# Substitutions in a minibinder against a putative ML domain protein

The target was a putative ML domain protein from Rhipicephalinae.

Target sequence: MYAELFYICLARLLLVGAWTQRPVIKECSELQTFRVSNIIITDASISQLTTARFTLTLTKPLGNKPKLKLTLRKKSGIKVPCLLGYGSCTYKLCEGTTKQEQALARMWGNRCPVPAFEETPVIQFPMLPAMQMIIGIAPTKFTMRFEVTNGNITVGCQSFKVEIRRGKQKLVGGMQEKAVGLEE

Starting binder sequence: GPKKLSEEEKEEIEREAAIIIAIYKKNGDDDGAKSMKELMEEFKKDDDYGPYYEAFKSFYEEVLKQQ

The two are predicted to dock like this:
Amino acid sequence: MYAELFYICLARLLLVGAWTQRPVIKECSELQTFRVSNIIITDASISQLTTARFTLTLTKPLGNKPKLKLTLRKKSGIKVPCLLGYGSCTYKLCEGTTKQEQALARMWGNRCPVPAFEETPVIQFPMLPAMQMIIGIAPTKFTMRFEVTNGNITVGCQSFKVEIRRGKQKLVGGMQEKAVGLEE
Amino acid sequence: GPKKLSEEEKEEIEREAAIIIAIYKKNGDDDGAKSMKELMEEFKKDDDYGPYYEAFKSFYEEVLKQQ
């Protein structure tokens, strides 16, 4: 009885305060050989652990120095810079030397060709207060654009908006700020 | 409301931004250095950095930890 109650209470705690958004995706290229779809973002709030789940689809192999270009734009229209591998960065999909490039390309061993695939990754990251340097002061919205090229050919482009909320910064939340810092 | 920075705080944030820019240049990341300059110009135009002060200090601490 107590073990079952413990798991039920734990499951309820995991659901408490969850905020989910399902951004509407707009396509921005004629070719859709690469696609991002079914985006679900949970707890995109400052000082919270944010979860992003999405489907990545590549219908043909890519072997001509393929790259992923991320573009983040604030509500003001200003392009967010690439800061410490985050923000409006360009990533090699093959033979990348940075930790971010190697992590991104782990599914195919960081080597060309990138095979056709369909995967539904789940990414968790702490939404540190420092992220406001990149996305703006919460509450805010930014537009994210994913563009994949294979040589000079754009093989996929998707754009969507992400809302970021303020975190729960209560007096008890002082531990929450420490916990977020420790999770980095 | 947004923090109103003293002249000393403005000078400090500008000096710390220069350190971050130098780190980008030392690492061969000229795009990162340029982007950081553009970002700091945006912050300056927005109430002399006031709304971004706390986030910038947190970011600066993270940059120093990674050095």
């Amino acid at each position: 009885m107590y073990a079952e109650l413990f798991y039920i209470c734990l499951a309820r705690l995991l659901l408490v305060g969850a905020w989910t958004q399902r951004p509407v995706i707009k396509e921005c290229s004629e070719l859709q050989t690469f696609r991002v779809s079914n985006i679900i973002i949970t707890d995109a709030s400052i000082s919270q652990l944010t979860t992003a789940r999405f489907t990545l689809t590549l219908t043909k192999p890519l072997g001509n120095k393929p790259k992923l270009k991320l573009t983040l734009r604030k509500k003001s229209g200003i392009k967010v810079p690439c800061l410490l591998g985050y923000g409006s960065c360009t990533y090699k999909l093959c033979e990348g030397t940075t930790k971010q490039e190697q992590a991104l390309a782990r599914m195919w061993g960081n080597r060309c060709p990138v095979p056709a695939f369909e995967e539904t990754p789940v990414i968790q990251f702490p939404m540190l207060p420092a992220m406001q340097m990149i996305i703006g002061i919460a509450p805010t919205k930014f537009t994210m654009r994913f563009e994949v090229t294979n040589g000079n050919i754009t093989v996929g482009c998707q754009s969507f908006k992400v809302e970021i909320r303020r975190g729960k910064q209560k007096l008890v939340g002082g531990m929450q700020e420490k916990a977020v810092g420790l999770e980095e | 409301g947004p923090k109103k920075l003293s002249e000393e705080e403005k000078e400090e944030i500008e000096r710390e931004a220069a350190i971050i820019i130098a780190i980008y240049k030392k690492n061969g990341d000229d795009d990162g250095a340029k982007s950081m300059k553009e970002l700091m110009e945006e912050f300056k135009k927005d109430d002399d950095y006031g709304p971004y002060y706390e986030a910038f200090k947190s970011f600066y601490e993270e940059v120093l930890k990674q050095q």

Nothing was measured in a lab: the structures and outcomes all came from computational prediction.

## Tyr24→Phe + Asp31→Glu

With Tyr24→Phe + Asp31→Glu, the binder was predicted to bind better than the starting design, and it became the running best. The start had no reliable placement on the target. Now Phe24, in binder helix 1, lay against target loop residues Pro81, Cys82 and Leu83, while Glu31, in helix 2, formed a salt bridge with target Lys79. Losing the hydroxyl may have suited that nonpolar patch, and the longer acid may have reached the lysine more easily, but neither was tested alone.

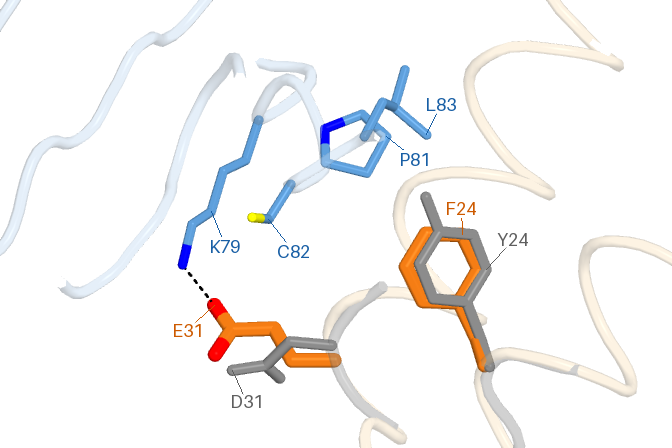
Tyr24→Phe + Asp31→Glu near target Lys79, Pro81, Cys82 and Leu83, with the old binder laid onto the new pose (old side chains gray, new orange, target residues blue). Throughout, dashed lines are the polar contacts of just the one model drawn; a bond that most other predictions lack is treated as absent in the text.

## Leu39→Ile

Leu39→Ile was computed to be unfavorable and was not kept. In binder helix 2, leucine had contacted target Lys74, whereas isoleucine met target Pro81. Moving the side chain's branch closer to the backbone may have fitted this particular pose less well.

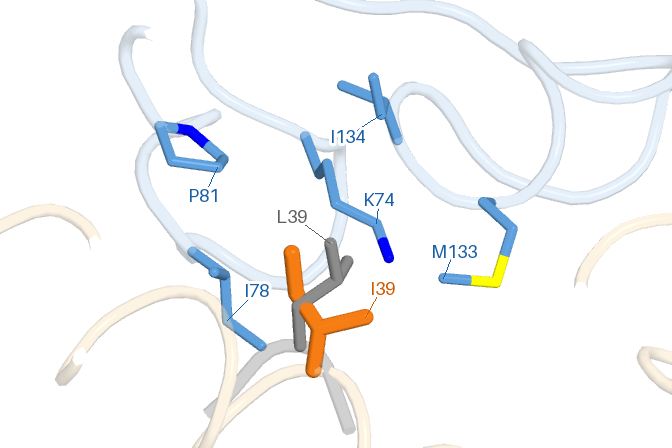
Leu39→Ile with target Lys74, Ile78, Pro81, Met133 and Ile134.

## Ser35→Glu + Ala55→Glu

Predicted binding was far weaker with Ser35→Glu + Ala55→Glu, so the running best stood. Binder Ser35 had touched target Pro81 and hydrogen-bonded to the backbone of target Lys79, while Ala55, in binder helix 3, had rested on target Ala130. The variant could not be placed reliably, perhaps because long, charged side chains crowded sites suited to small ones.

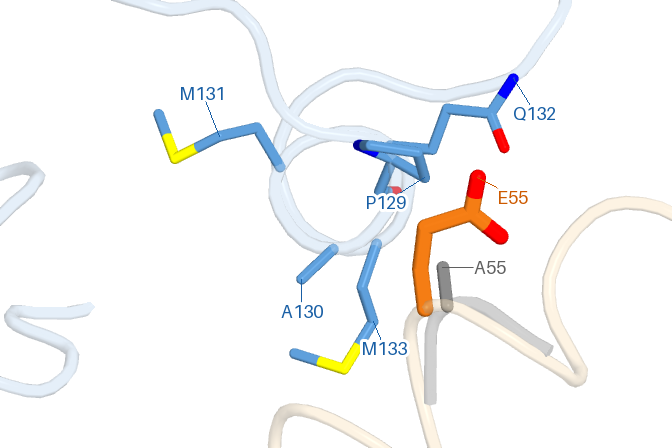
Ala55→Glu laid onto the earlier pose, beside target Pro129 through Met133.

## Pro2→Ala + Lys4→Asp + Ser35→Ala

Pro2→Ala + Lys4→Asp + Ser35→Ala ranked higher, and all three were carried forward. Binder loop positions 2 and 4 made no consistent target contact before or after. Binder Ala35 stayed against target Pro81 without the serine's hydrogen bond, suggesting that this bond was dispensable.

The pose also shifted. Binder Phe24 moved from target Leu83 to Leu84, and binder Glu54 and Ser58 reached target Pro129. Binder Glu31 lost its salt bridge to target Lys79, and binder Glu38 left target Ile78. Closer engagement of helix 3 may have outweighed those losses.

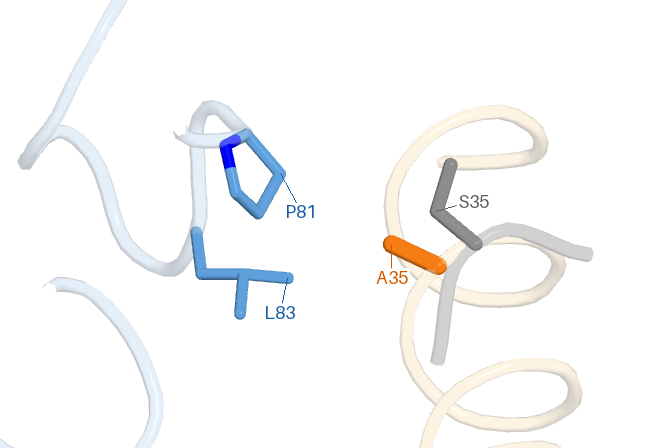
Ser35→Ala near target Pro81 and Leu83, with the old binder laid onto the new pose.

## Glu62→Asp + Gln66→Val

Glu62→Asp + Gln66→Val was expected to reduce affinity sharply and was dropped. Late in binder helix 3, Glu62 had leaned on target Leu128 and Gln66 had grazed target Leu84. No convincing complex remained. Aspartate offers less aliphatic surface to a leucine, and both replacements are poorer helix formers, so packing or helix stability could have suffered.

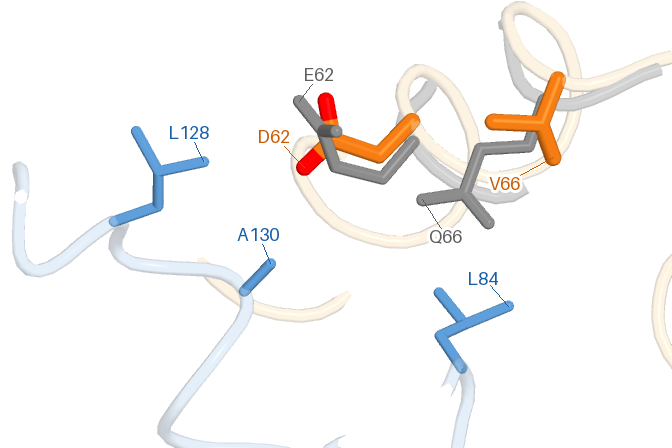
Glu62→Asp + Gln66→Val laid onto the earlier pose, with target Leu84, Leu128 and Ala130.

## Phe43→Asn + Glu54→Arg + Phe59→Leu

The design with Phe43→Asn + Glu54→Arg + Phe59→Leu was predicted to bind worse and was set aside. Binder Phe59 had spanned target Leu83, Leu84, Ala130 and Met133, but leucine reached only Leu83 and Met133. Binder position 43 switched from target Met133 to Ile137, and position 54 let go of target Pro129. Although the pose shifted and restored the salt bridge from binder Glu31 to target Lys79, that apparently did not make up for the lost packing.

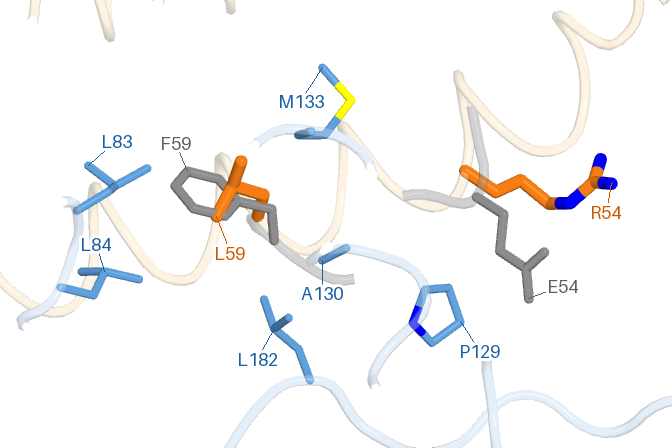
Phe59→Leu + Glu54→Arg with target Leu83, Leu84, Pro129, Ala130 and Met133.

## Phe43→Val + Phe59→Ile

Phe43→Val + Phe59→Ile ranked far lower than the running best and was discarded. Both binder rings had contacted target Met133, and without them the binding mode became uncertain. Since the replacements were also nonpolar, size and shape probably mattered at one or both positions.

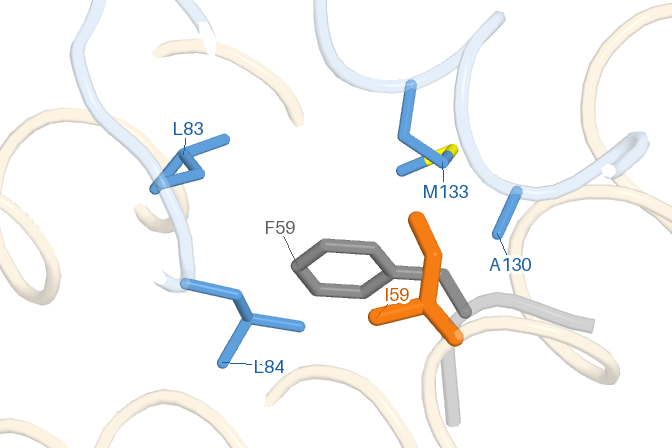
Phe59→Ile laid onto the earlier pose, among target Leu83, Leu84, Ala130 and Met133.

## Glu54→Asp + Val63→Ala + Gln66→Lys

Glu54→Asp + Val63→Ala + Gln66→Lys was computed to be strongly unfavorable, leaving the running best unchanged. Binder Glu54 had lain against target Pro129, and binder Val63 against target Leu84, which binder Gln66 only brushed. Shortening two packing side chains could explain why no dependable pose emerged, though the new lysine may also have contributed.

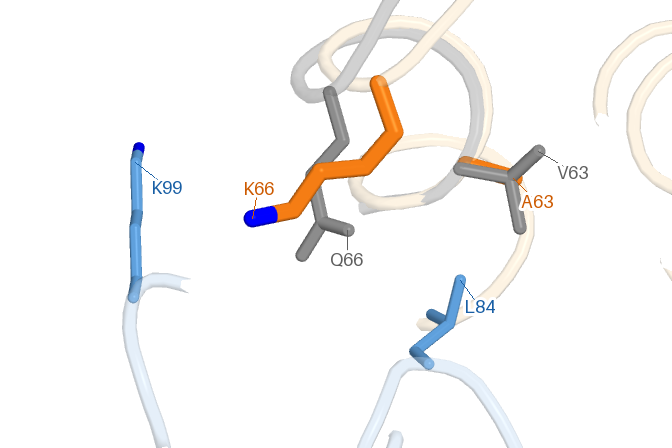
Gln66→Lys + Val63→Ala laid onto the earlier pose, near target Leu84 and Lys99.

## Phe56→Val

On its own, Phe56→Val made predicted binding much weaker, and it was not retained. The ring in binder helix 3 had pressed against target Met133, and the valine variant had no well-defined placement. Aromatic rings pair well with methionine's polarizable sulfur, and valine was probably too short to do the same job.

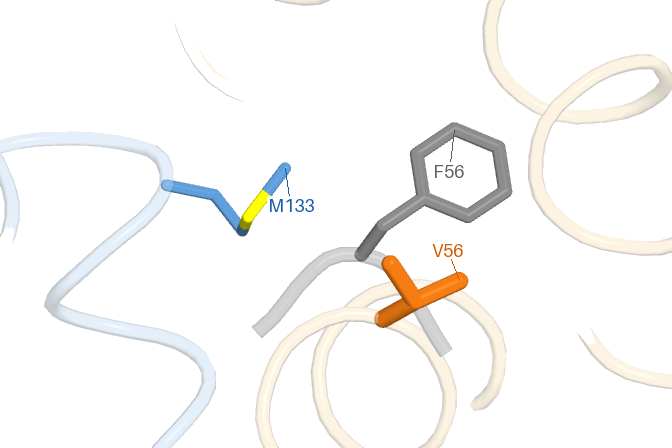
Phe56→Val beside target Met133.

## Glu54→Ser + Phe56→Tyr + Ser58→Val

Glu54→Ser + Phe56→Tyr + Ser58→Val was predicted to bind far worse and was dropped. Binder Ser58 had fitted against target Pro129 and Ala130, hydrogen-bonding to the latter's backbone, which a valine side chain cannot do. The other substitutions shortened a neighbor of target Pro129 and added a hydroxyl to the ring beside target Met133. Any of these might have left the pose unresolved.

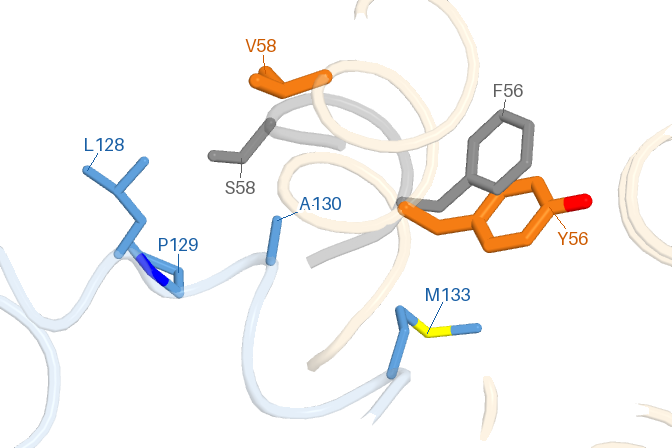
Ser58→Val + Phe56→Tyr with target Leu128, Pro129, Ala130 and Met133.

## Leu39→Ile on the Ala35 background

Applied to the current running best, Leu39→Ile was expected to enhance affinity greatly, and it was kept. Binder Leu39 had only grazed target Met133, and isoleucine lightly touched both target Leu83 and Met133. These faint contacts did not explain so large a gain. The same substitution had ranked lower before binder positions 2, 4 and 35 changed, so its effect probably depended on the shifted pose.

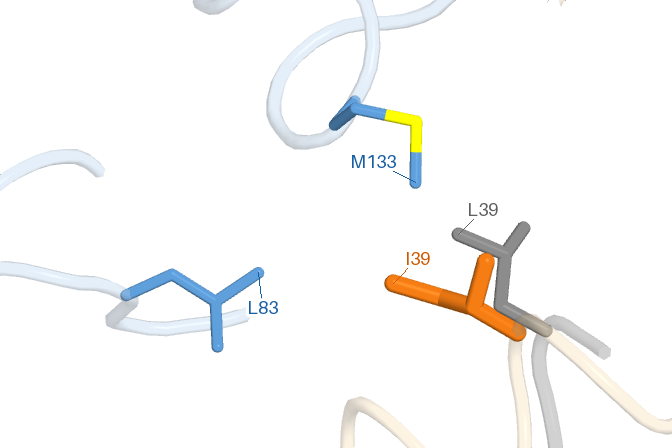
Leu39→Ile beside target Leu83 and Met133.

## Tyr52→His

Tyr52→His ranked far lower, so tyrosine stayed. Both side chains, early in binder helix 3, contacted target Ile137, and the contacts alone did not account for the drop. The smaller, more polar histidine may have covered the isoleucine less effectively.

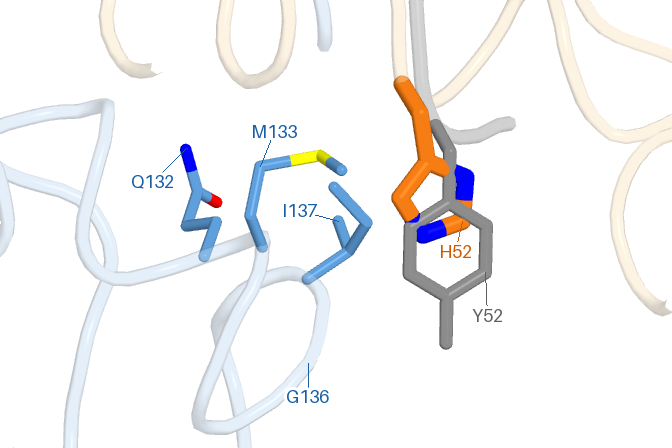
Tyr52→His with target Gln132, Met133, Gly136 and Ile137.

## Gly1→Trp + Glu54→Met + Ala55→Thr

Predicted binding was much weaker after Gly1→Trp + Glu54→Met + Ala55→Thr, and none was kept. Binder Gly1 had no lasting target contact, while binder Glu54 had met target Pro129 and binder Ala55 had nestled against target Gln132 and Met133. Crowding by the branched threonine was one possible reason that the variant lacked a credible pose.

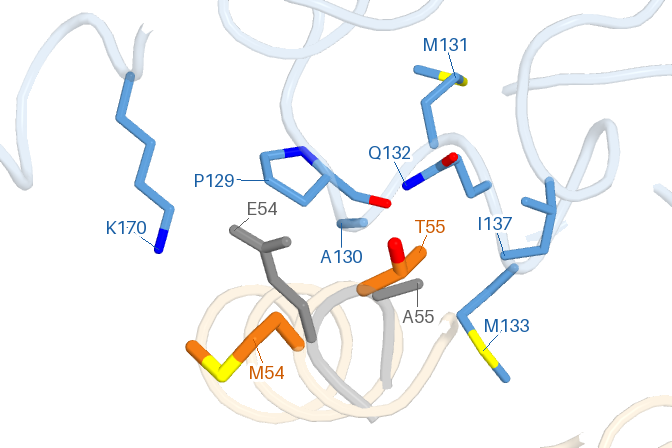
Ala55→Thr + Glu54→Met laid onto the earlier pose, near target Pro129 through Met133 and Ile137.

## Pro51→Glu

Pro51→Glu was computed to be favorable and joined the running best. Near the start of binder helix 3, proline had only skimmed target Ile137. Glutamate packed against it, and binder Ala35 gained contact with target Leu83. No new salt bridge appeared, so the benefit may have come from glutamate's methylene groups or a small adjustment of the helix.

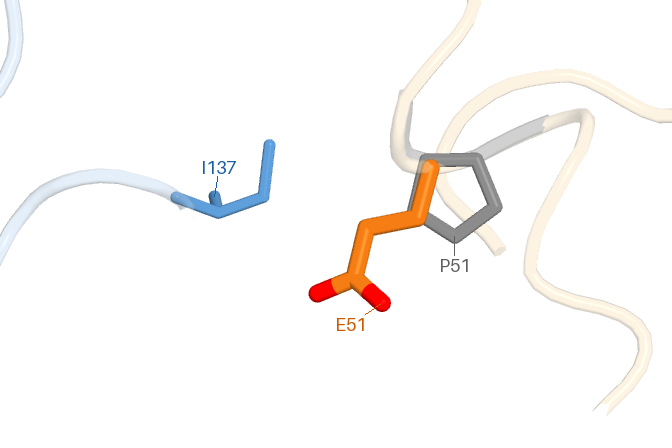
Pro51→Glu beside target Ile137.

## Glu31→Arg + Tyr52→Glu

Glu31→Arg + Tyr52→Glu was expected to reduce affinity greatly and was discarded. Binder Glu31 had by now only brushed target Cys82, while binder Tyr52 had covered target Ile137. The variant's placement was unreliable. Losing the tyrosine ring was a plausible cause, given the histidine result, but the charge reversal at position 31 could not be excluded.

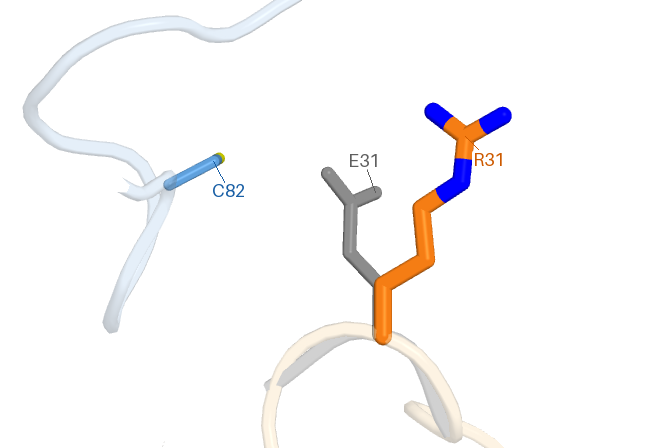
Glu31→Arg laid onto the earlier pose, next to target Cys82.

## Ala2→Pro + Asp4→Lys + Ser58→Glu

With Ala2→Pro + Asp4→Lys + Ser58→Glu, the design was predicted to bind far worse, and the running best stood. The first two restored starting residues at binder positions without steady target contacts. The third replaced the serine bonded to the backbone of target Ala130. A bulky acid there may have prevented a clear pose, although the reversions could have acted indirectly.

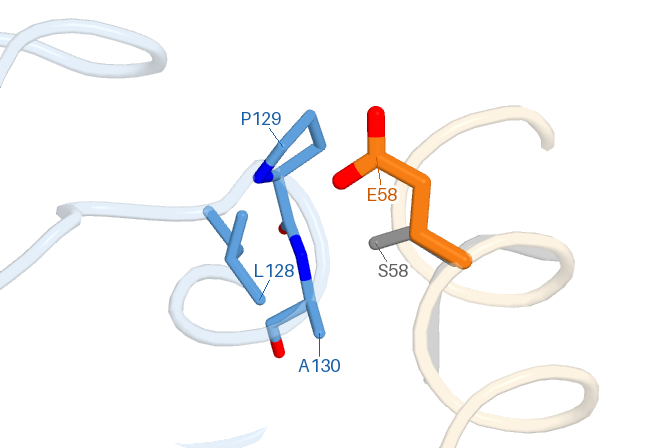
Ser58→Glu laid onto the earlier pose, with target Leu128, Pro129 and Ala130.

## Gly32→Leu

Gly32→Leu was computed to be highly unfavorable and was not adopted. Gly32, in binder helix 2, had sat just within reach of target Cys82 and Leu83. With leucine, no trustworthy complex was predicted, suggesting that the target loop needed the room glycine left.

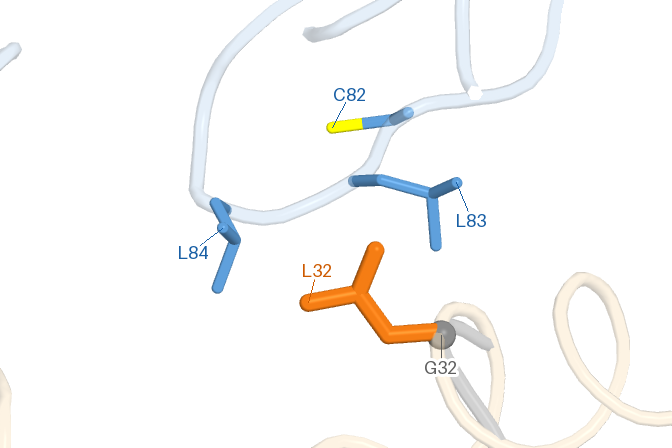
Gly32→Leu laid onto the earlier pose, beside target Cys82, Leu83 and Leu84.

## The overall best and what the predictions favored

The overall best design carried Pro2→Ala + Lys4→Asp + Tyr24→Phe + Asp31→Glu + Ser35→Ala + Leu39→Ile + Pro51→Glu. It was predicted to bind far better than the start, with a confidently modelled interface.

Final binder sequence: GAKDLSEEEKEEIEREAAIIIAIFKKNGDDEGAKAMKEIMEEFKKDDDYGEYYEAFKSFYEEVLKQQ

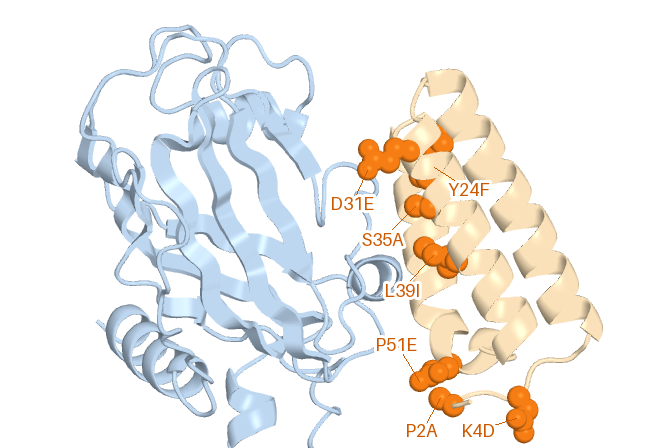
The final complex, with the target pale blue, the binder pale orange and side chains that differ from the start as orange spheres.

The predictions favored mostly nonpolar packing across two target patches, the Pro81–Leu84 loop and the Leu128–Ile137 stretch. Binder Phe59 bridged them, touching target Leu83, Leu84, Ala130, Met133 and Ile134. Binder Phe24, Ala35 and Val63 lined the loop, binder Phe43 and Phe56 met target Met133, and binder Glu51 and Tyr52 covered target Ile137. Large aromatic side chains appeared preferred at binder positions 43, 52, 56 and 59, with single substitutions supporting this at 52 and 56.

Close to the target, the predictions favored small binder residues: Gly32, Ala35, Ala55 and Ser58, the last hydrogen-bonding to the backbone of target Ala130. Binder Glu54 and Glu62 supplied long side chains against target Pro129 and Leu128, respectively, though they were only varied alongside other positions. Isoleucine was favored at binder position 39 only in the later background. The changes to avoid, by these predictions, were shrinking the aromatic rings, shortening the packing side chains of helix 3, and adding bulk or charge at the small positions.